A nanobody against a Paenibacillus amino acid decarboxylase

The surface this nanobody covers is made of a short helix and the loops around it. It mixes exposed hydrophobic side chains and backbone groups with histidines and charged residues. The target is an amino acid decarboxylase from Paenibacillus, possibly just one domain of it.

Target sequence: MLDVNYKGDVAILDLRESVLRGEHPKQELMQFVSEAKQGTVIEIHLPHRAEPLVAALESLGISSIINQLEDNHFRLMCVKM

Starting nanobody: QVQLVESGGGLVQAGGSLRLSCAASGSVSSILVVGWYRQAPGKERELVAAILLSGGATYYADSVKGRFTISRDNAKNTVYLQMNSLKPEDTAVYYCAAQDYDGDYDYWGQGTQVTVSS

Folding the sequences together gives this model.
């Protein structure tokens, strides 16, 4: 189950530990993004550069940008359109 | 395709140490995370420790923090679990498992028995 924190219209998901734990966040994440209201800003924190996630979001018509913040800390930003 | 082979299990007295090894072969460049699971008879399988191969971030279950250390040698495609201060409750079959970039633990070793006698 995803732990989503909202700051205004920004949905913030920190998946760094759950990726290591194998809690299958990709399927739940794609469902969350699919169900999000248009205009929602989605901010996802990851322990690695998740290019496959970028491709999956693109298949939903959602462009995203990944920035590395620290060695094991990447941030993906996208907007539900 | 990835293959994982565990070694280093055995019988040890309480308070002792063992080092488990997980050797990976095949398409090893696709592996993102290697984890160690354990399963005691009649219990559900539990994740004990995991390591991110590209950056070295680690996870430990609360029951093993301070006693177990996971490490990697990327040149040898091998991940280690150093188990110190072993207790009878650590008795289980230990499995090495790997996640690819899709985030699923799809690759599993055969398991190695660890038995801790009192």

Numbering is sequential along each chain, with no antibody scheme applied. All structures and binding effects here are computed rather than measured, and they may be mistaken.

At the start, the binder's Val33, Leu47 and Tyr59 cover the target helix around Leu20 and Arg21. CDR2 lies against target Pro47 and Asn72, while Leu32 and Tyr101 meet target His48. In CDR3, Gln99, Asp104 and Tyr105 hydrogen bond to the helix and the loop after it. Each mutant is made from the working design, meaning the best so far, and compared with it.

The first mutant is Leu52Arg, in CDR2, where the leucine rests against target Pro47. Set against the working design, it is a weaker predicted binder and is dropped. The model cannot place it reliably on the target. A long, charged side chain is probably a poor partner for a proline ring.

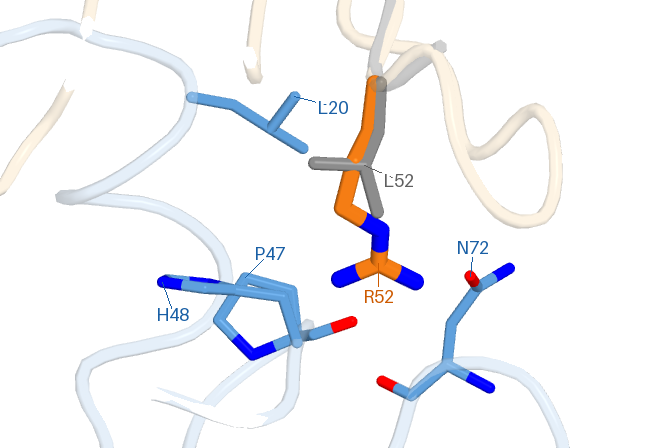
Leu52Arg laid onto the earlier pose near target Pro47 and His48, with the old side chain gray, the new one orange and target residues blue. Dashes in these pictures mark polar contacts in a single prediction; the description keeps to bonds found in a majority of the models.

Next door, Leu53Ile changes a residue with no consistent contact with the target. When it is introduced, predicted binding is essentially unchanged. Isoleucine makes no lasting contact either, which likely explains the indifference, and leucine stays.

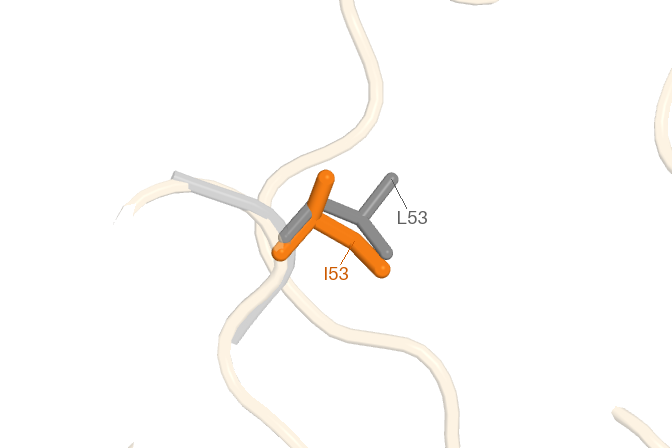
Leu53Ile, with no target residue near enough to draw.

Asp104Gly removes a CDR3 side chain that hydrogen bonds to target His24. The change seems to help greatly in the prediction, and this becomes the working design. Glycine only grazes target Gly22, but binder Ala50 now reaches target Leu20 and Tyr105 reaches target Arg21. Perhaps the aspartate cost more to bury than its bond repaid, or glycine's flexibility lets the loop settle closer.

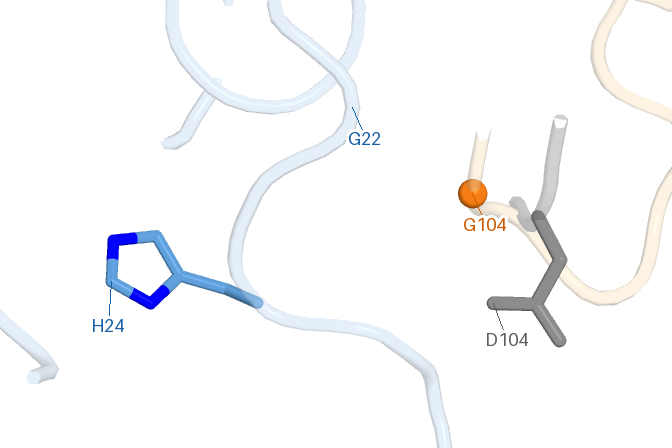
Asp104Gly beside target Gly22 and His24.

Ala50Leu and Gly56Ile enlarge two CDR2 residues, the alanine lying against target Leu20 and the glycine just brushing target Asn72. For this pair the predicted verdict is strongly unfavorable, and neither is kept. No dependable complex emerges. Crowding against Leu20 is plausible, as is losing a backbone shape that glycine allows, and the pair cannot separate the two.

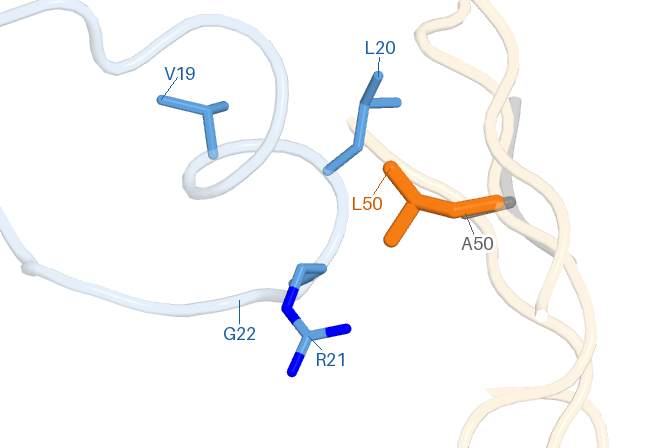
Ala50Leu laid onto the earlier pose, by target Val19, Leu20 and Arg21.

Tyr59Arg replaces a ring that spreads over target Glu17, Leu20 and Arg21 and hydrogen bonds to that arginine. Swapped into the working design, it severely impairs predicted binding, so tyrosine stays. The mutant has no well-defined position on the target. Although arginine might have paired with Glu17, it gives up the aromatic surface and would bring positive charge next to Arg21.

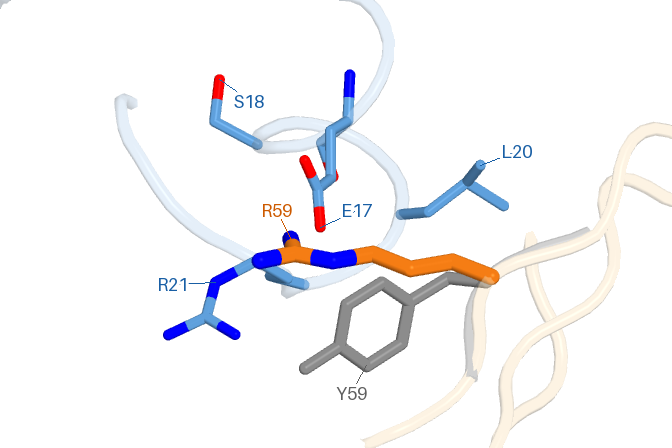
Tyr59Arg laid onto the earlier pose, facing target Glu17, Leu20 and Arg21.

Ser29Ala and Leu52Ser come together. The CDR1 serine has no regular partner, and the leucine now touches target Pro47 and His48. This mutant is a stronger predicted binder than the working design and takes its place. Ser52 still lies against Pro47 and also hydrogen bonds to its backbone, while the backbone of Ala29 bonds to target Arg49. Binder Ser54 now leans on Arg49 and bonds to its backbone, and Ala57 meets Pro47. A smaller residue at 52 may let CDR2 draw closer, though neither replacement is tested alone.

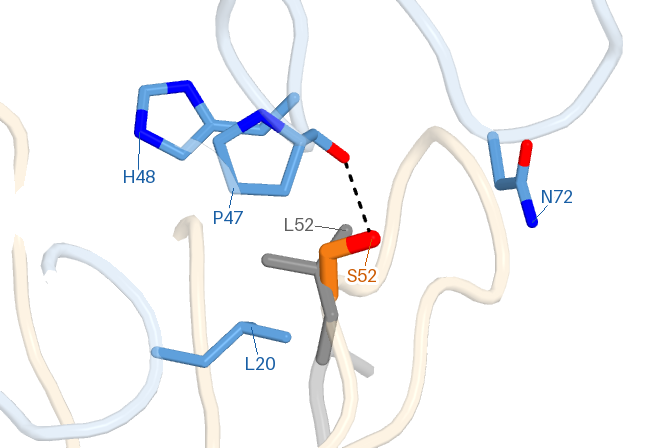
Leu52Ser among target Leu20, Pro47, His48 and Asn72.

Tyr101Val and Gly103Trp both alter CDR3. At this stage the tyrosine hydrogen bonds to target Arg49 and touches target Pro52, while the glycine skims target Pro25. When they are introduced, predicted binding improves, and both are carried forward. Trp103 nestles among target Leu15, Val19, Pro25, Lys26, Leu29, Leu46 and His48, hydrogen bonding to the histidine. Val101 keeps the Pro52 contact and bonds through its backbone to Lys26, while binder Tyr105 loses touch with target Arg21. Filling this largely hydrophobic pocket is the likeliest source of the gain, but the valine may contribute too.

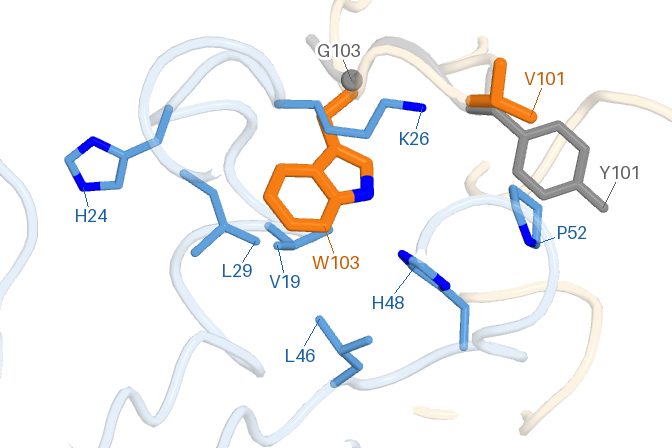
Gly103Trp and Tyr101Val with target Val19, Lys26, Leu29, Leu46, His48 and Pro52.

Ser52Ile and Tyr59Phe each remove a hydroxyl. The serine bonds to the backbone of target Pro47 and touches His48, and the tyrosine covers target Glu17, Leu20 and Arg21. The combination seems to hurt badly in the prediction and is discarded. The model finds no convincing arrangement for it. Isoleucine is bulkier and cannot make the serine's bond, which could be enough, so this says little about phenylalanine alone.

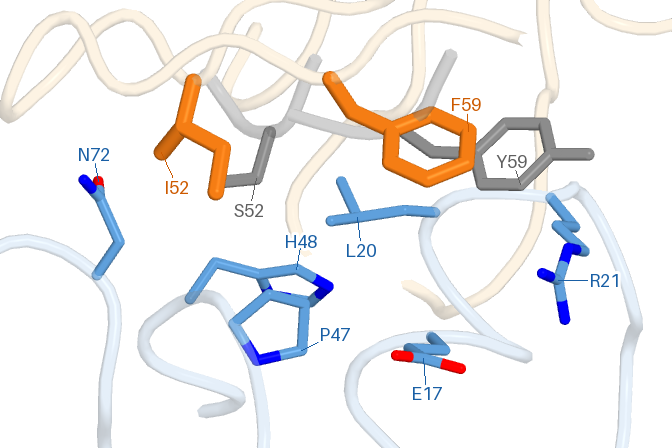
Ser52Ile and Tyr59Phe opposite target Glu17, Leu20, Arg21, Pro47 and His48.

Val33Ser and Ser52Tyr change the valine against target Leu20 and, again, the serine bonded to target Pro47. Here the computed verdict is heavily unfavorable, and the working design stands. How the mutant would sit is unresolved. It takes hydrophobic cover from Leu20 and puts a large ring where a small residue fitted, and either could be responsible.

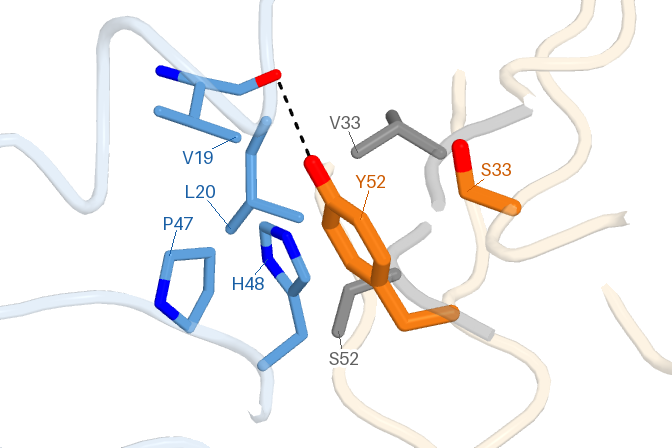
Ser52Tyr and Val33Ser near target Val19, Leu20, Pro47 and His48.

Ala29Glu and Thr58Glu add negative charge. The alanine bonds through its backbone to target Arg49, and the threonine lies at the fringe of target Leu20. Swapped in, they do not appreciably alter predicted binding and are not adopted. Glu29 keeps the backbone bond without forming a salt bridge, and Glu58 remains marginal. Both side chains probably stay largely in solvent.

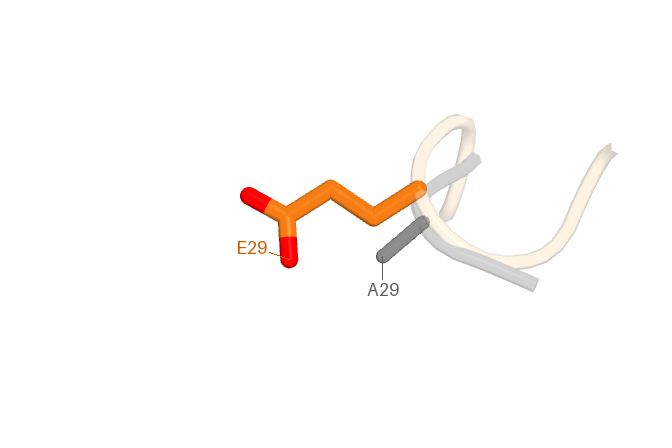
Ala29Glu, with no target residue close enough to be shown.

Ser52Tyr is then made alone, replacing the serine that touches target Pro47 and His48 and bonds to the proline's backbone. Set against the working design, it is a much weaker predicted binder and is set aside. It yields no trustworthy complex, so tyrosine can account for the earlier loss without Val33Ser. With the arginine and isoleucine mutants, this suggests a tight site that accommodated the original leucine but is better suited to serine.

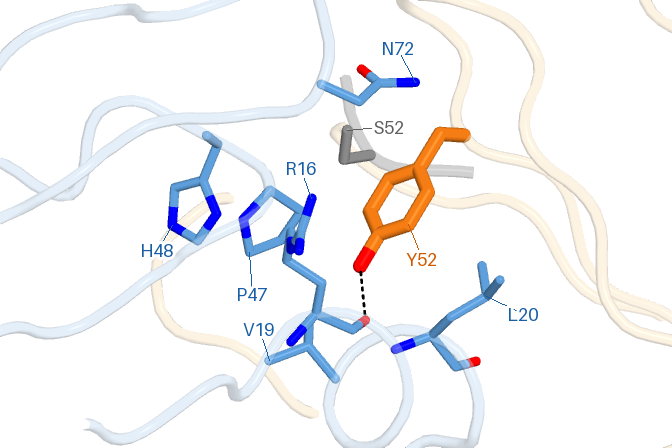
Ser52Tyr surrounded by target Arg16, Leu20, Pro47, His48 and Asn72.

Leu32Ser and Trp103Gly shrink the CDR1 leucine lying against target His48 and Arg49 and the tryptophan in the pocket. When both are introduced, predicted binding is greatly weakened, and both are rejected. Ser32 touches only His48, and Gly103 merely brushes target Pro25. Binder Tyr105 regains target Arg21, but Ala29 loses its bond to Arg49. The emptied pocket is an obvious suspect, though the loosened hold on Arg49 may matter as well.

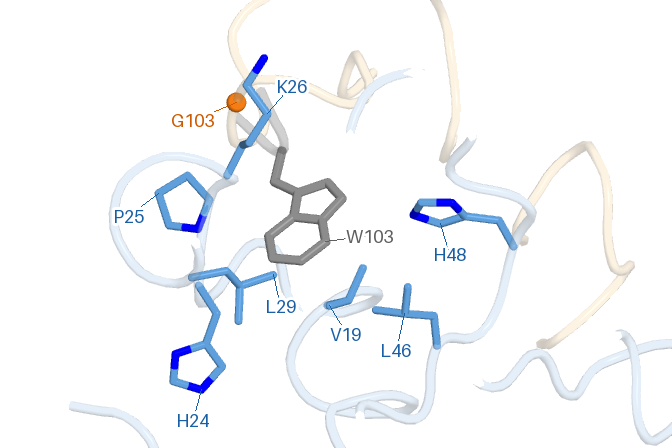
Trp103Gly with target Val19, Pro25, Lys26, Leu29, Leu46 and His48.

Leu32Ser is next paired with Gly55Ile. The leucine covers target His48 and Arg49, and the CDR2 glycine sits lightly against target Pro47, Asp71, Asn72 and Phe74. The pair seems to hurt predicted binding a great deal and goes no further. This time the model cannot settle on a complex. Isoleucine may lack room or strain the turn, on top of whatever losing the leucine costs.

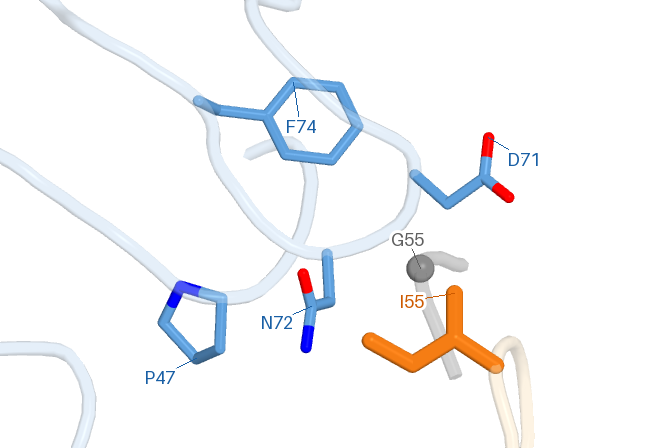
Gly55Ile next to target Pro47, Asp71, Asn72 and Phe74.

Ser54Leu and Gly56Asp replace the serine that rests on target Arg49 and bonds to its backbone, and the glycine at the edge of target Asn72. Looking at these two, the predicted verdict is very unfavorable, so the working design is unchanged. Leu54 touches target His48 and Arg49 without the hydrogen bond, and Asp56 stays peripheral. Binder Ala57 picks up Asn72, but Ala29 and Leu32 let go of Arg49 and Ser52 no longer nestles against target Pro47. The loops appear to shift, and either replacement could be the cause.

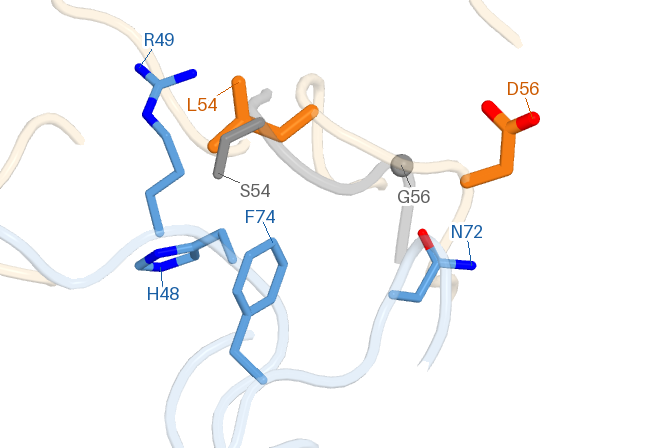
Ser54Leu and Gly56Asp by target His48, Arg49, Asn72 and Phe74.

Leu32Ala and Trp103Leu keep both positions hydrophobic while trimming the side chain on target His48 and Arg49 and the one in the pocket. Swapped into the working design, they sharply impair predicted binding and are abandoned. The mutant cannot be placed with any certainty. Leucine lacks the indole's breadth and its ability to hydrogen bond to His48, but the alanine may share the blame.

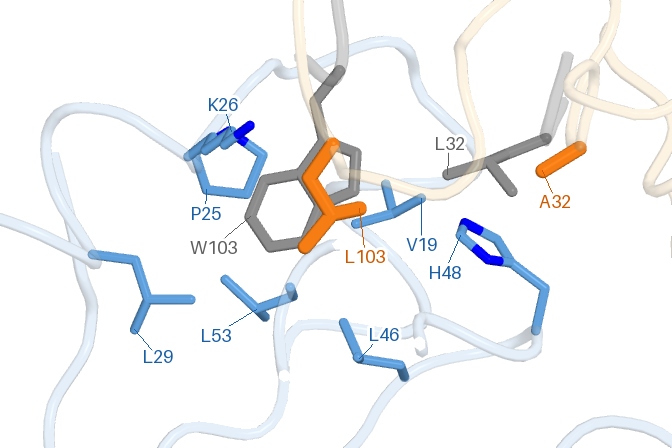
Trp103Leu and Leu32Ala with target Val19, Lys26, Leu29, Leu46 and His48.

Leu32Lys changes only the leucine on target His48 and Arg49. This variant is a far weaker predicted binder than the working design, so leucine remains. No reliable binding mode appears, plausibly because lysine brings positive charge up to Arg49. The serine and alanine mutants, though confounded by their partners, also fit a need for a sizeable nonpolar side chain here.

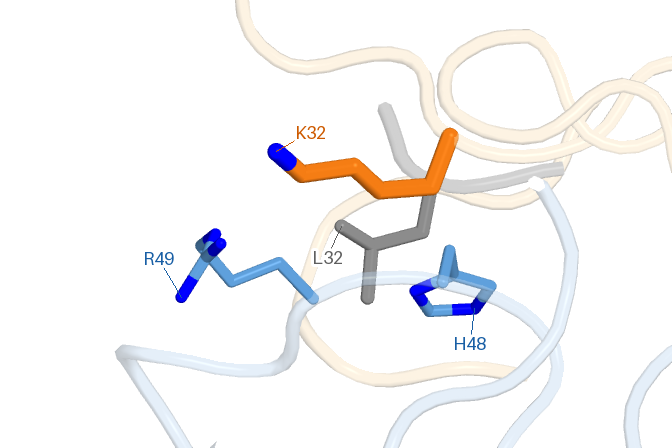
Leu32Lys facing target His48 and Arg49.

Ala57Leu enlarges a CDR2 residue that touches target Pro47. When it is introduced, predicted binding is much weakened, and alanine is retained. The leucine actually reaches further, to target Arg16, Leu20 and Asn72 as well as Pro47, and binder Tyr105 gains packing against Leu20. However, binder Ala29 and Ser54 both lose target Arg49. The extra bulk probably levers the binder off that loop, at a cost the new contacts do not repay.

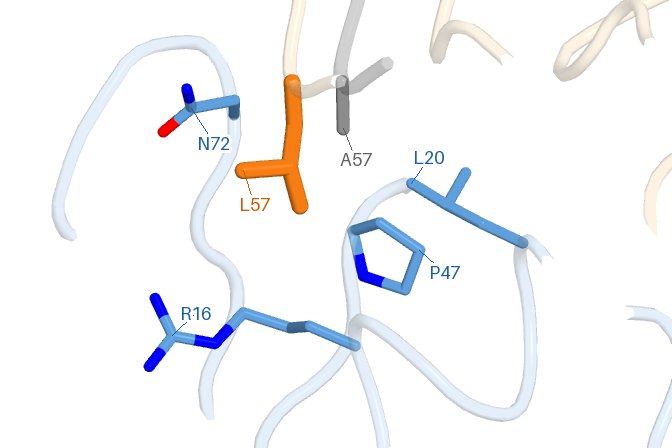
Ala57Leu among target Arg16, Leu20, Pro47 and Asn72.

Tyr105Leu replaces the CDR3 tyrosine that lies over target Gly22 and hydrogen bonds to the backbone of target Leu20. The change seems to hurt severely in the prediction and is not kept. The model offers no credible complex. Leucine has neither a flat ring to lay on the glycine nor a hydroxyl for the bond, and both may matter.

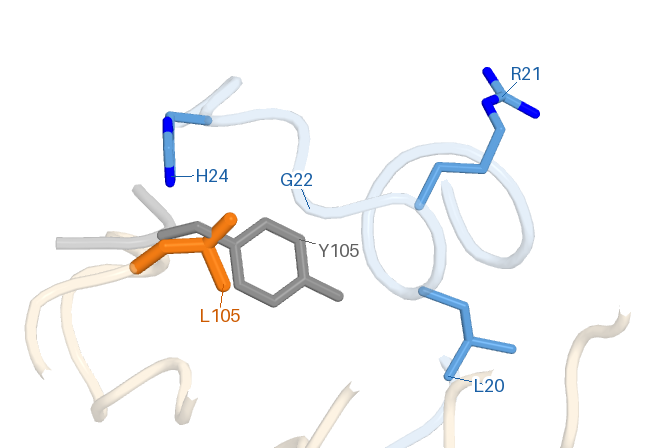
Tyr105Leu near target Leu20, Arg21, Gly22 and His24.

Tyr105Ile puts a beta-branched side chain in place of that same ring over target Gly22, with its bond to target Leu20. Its predicted verdict is strongly unfavorable, and tyrosine stays. Isoleucine only skirts target Gly22 and His24. Further away, binder Ala50 leaves Leu20, and Ala29 and Leu32 leave target Arg49. Together with the leucine result, this suggests that the tyrosine helps seat the whole binder and that hydrophobicity alone is insufficient.

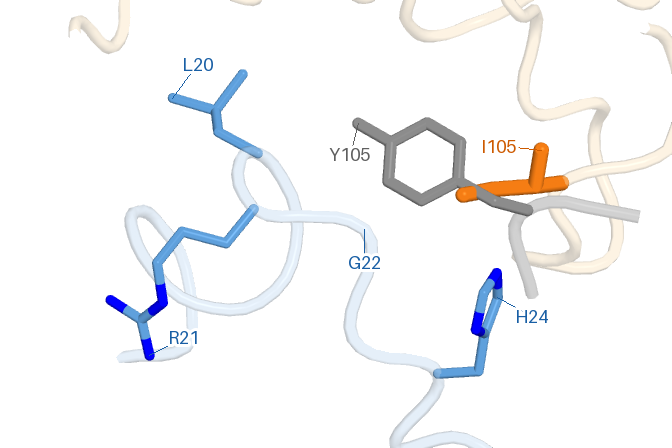
Tyr105Ile beside target Leu20, Arg21, Gly22 and His24.

The best design overall carries Ser29Ala, Leu52Ser, Tyr101Val, Gly103Trp and Asp104Gly. It is predicted to bind far better than the starting nanobody, and its interface is modelled with confidence.

Final nanobody: QVQLVESGGGLVQAGGSLRLSCAASGSVASILVVGWYRQAPGKERELVAAISLSGGATYYADSVKGRFTISRDNAKNTVYLQMNSLKPEDTAVYYCAAQDVDWGYDYWGQGTQVTVSS

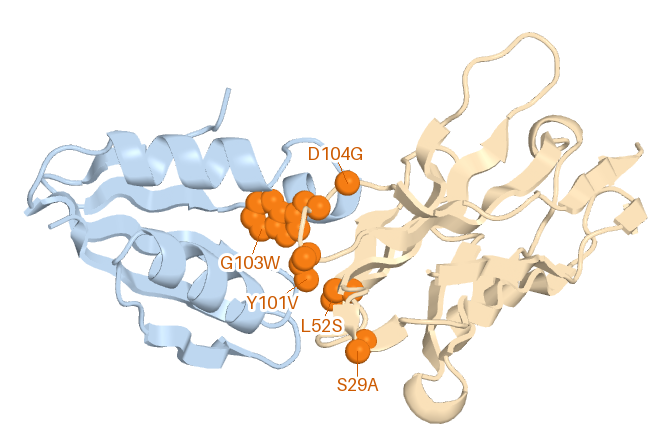
The final complex, with the target pale blue, the binder pale orange and side chains that differ from the start as orange spheres.

For this target, the predictions favor a binder that holds the helix, the adjoining pocket and the loop from Pro47 to Arg49 at once. At the helix they favor tyrosines at binder positions 59 and 105, with Val33, Leu47 and Ala50 covering target Leu20 and Arg21, and Gln99 bonding to the backbone of target Val19. For the pocket they favor tryptophan at 103, with glycine beside it at 104. Binder Val101 and Asp102 bond through their backbones to target Lys26, and the aspartate also forms a salt bridge with it. Along the loop they favor leucine at 32, serines at 52 and 54 that bond to target backbone, and alanine at 57. Positions 29, 53 and 58 look tolerant of the few changes tried.

The predictions argue against positive charge at binder positions 32, 52 and 59, aliphatic substitutes for Tyr105, and added bulk at 52 or 57. Enlarging 50, 54, 55 or 56 and shrinking 32, 33 or 103 also look risky, though those were tested only in pairs. Extra contact in one place is not expected to pay if it loosens the binder's hold on target Arg49.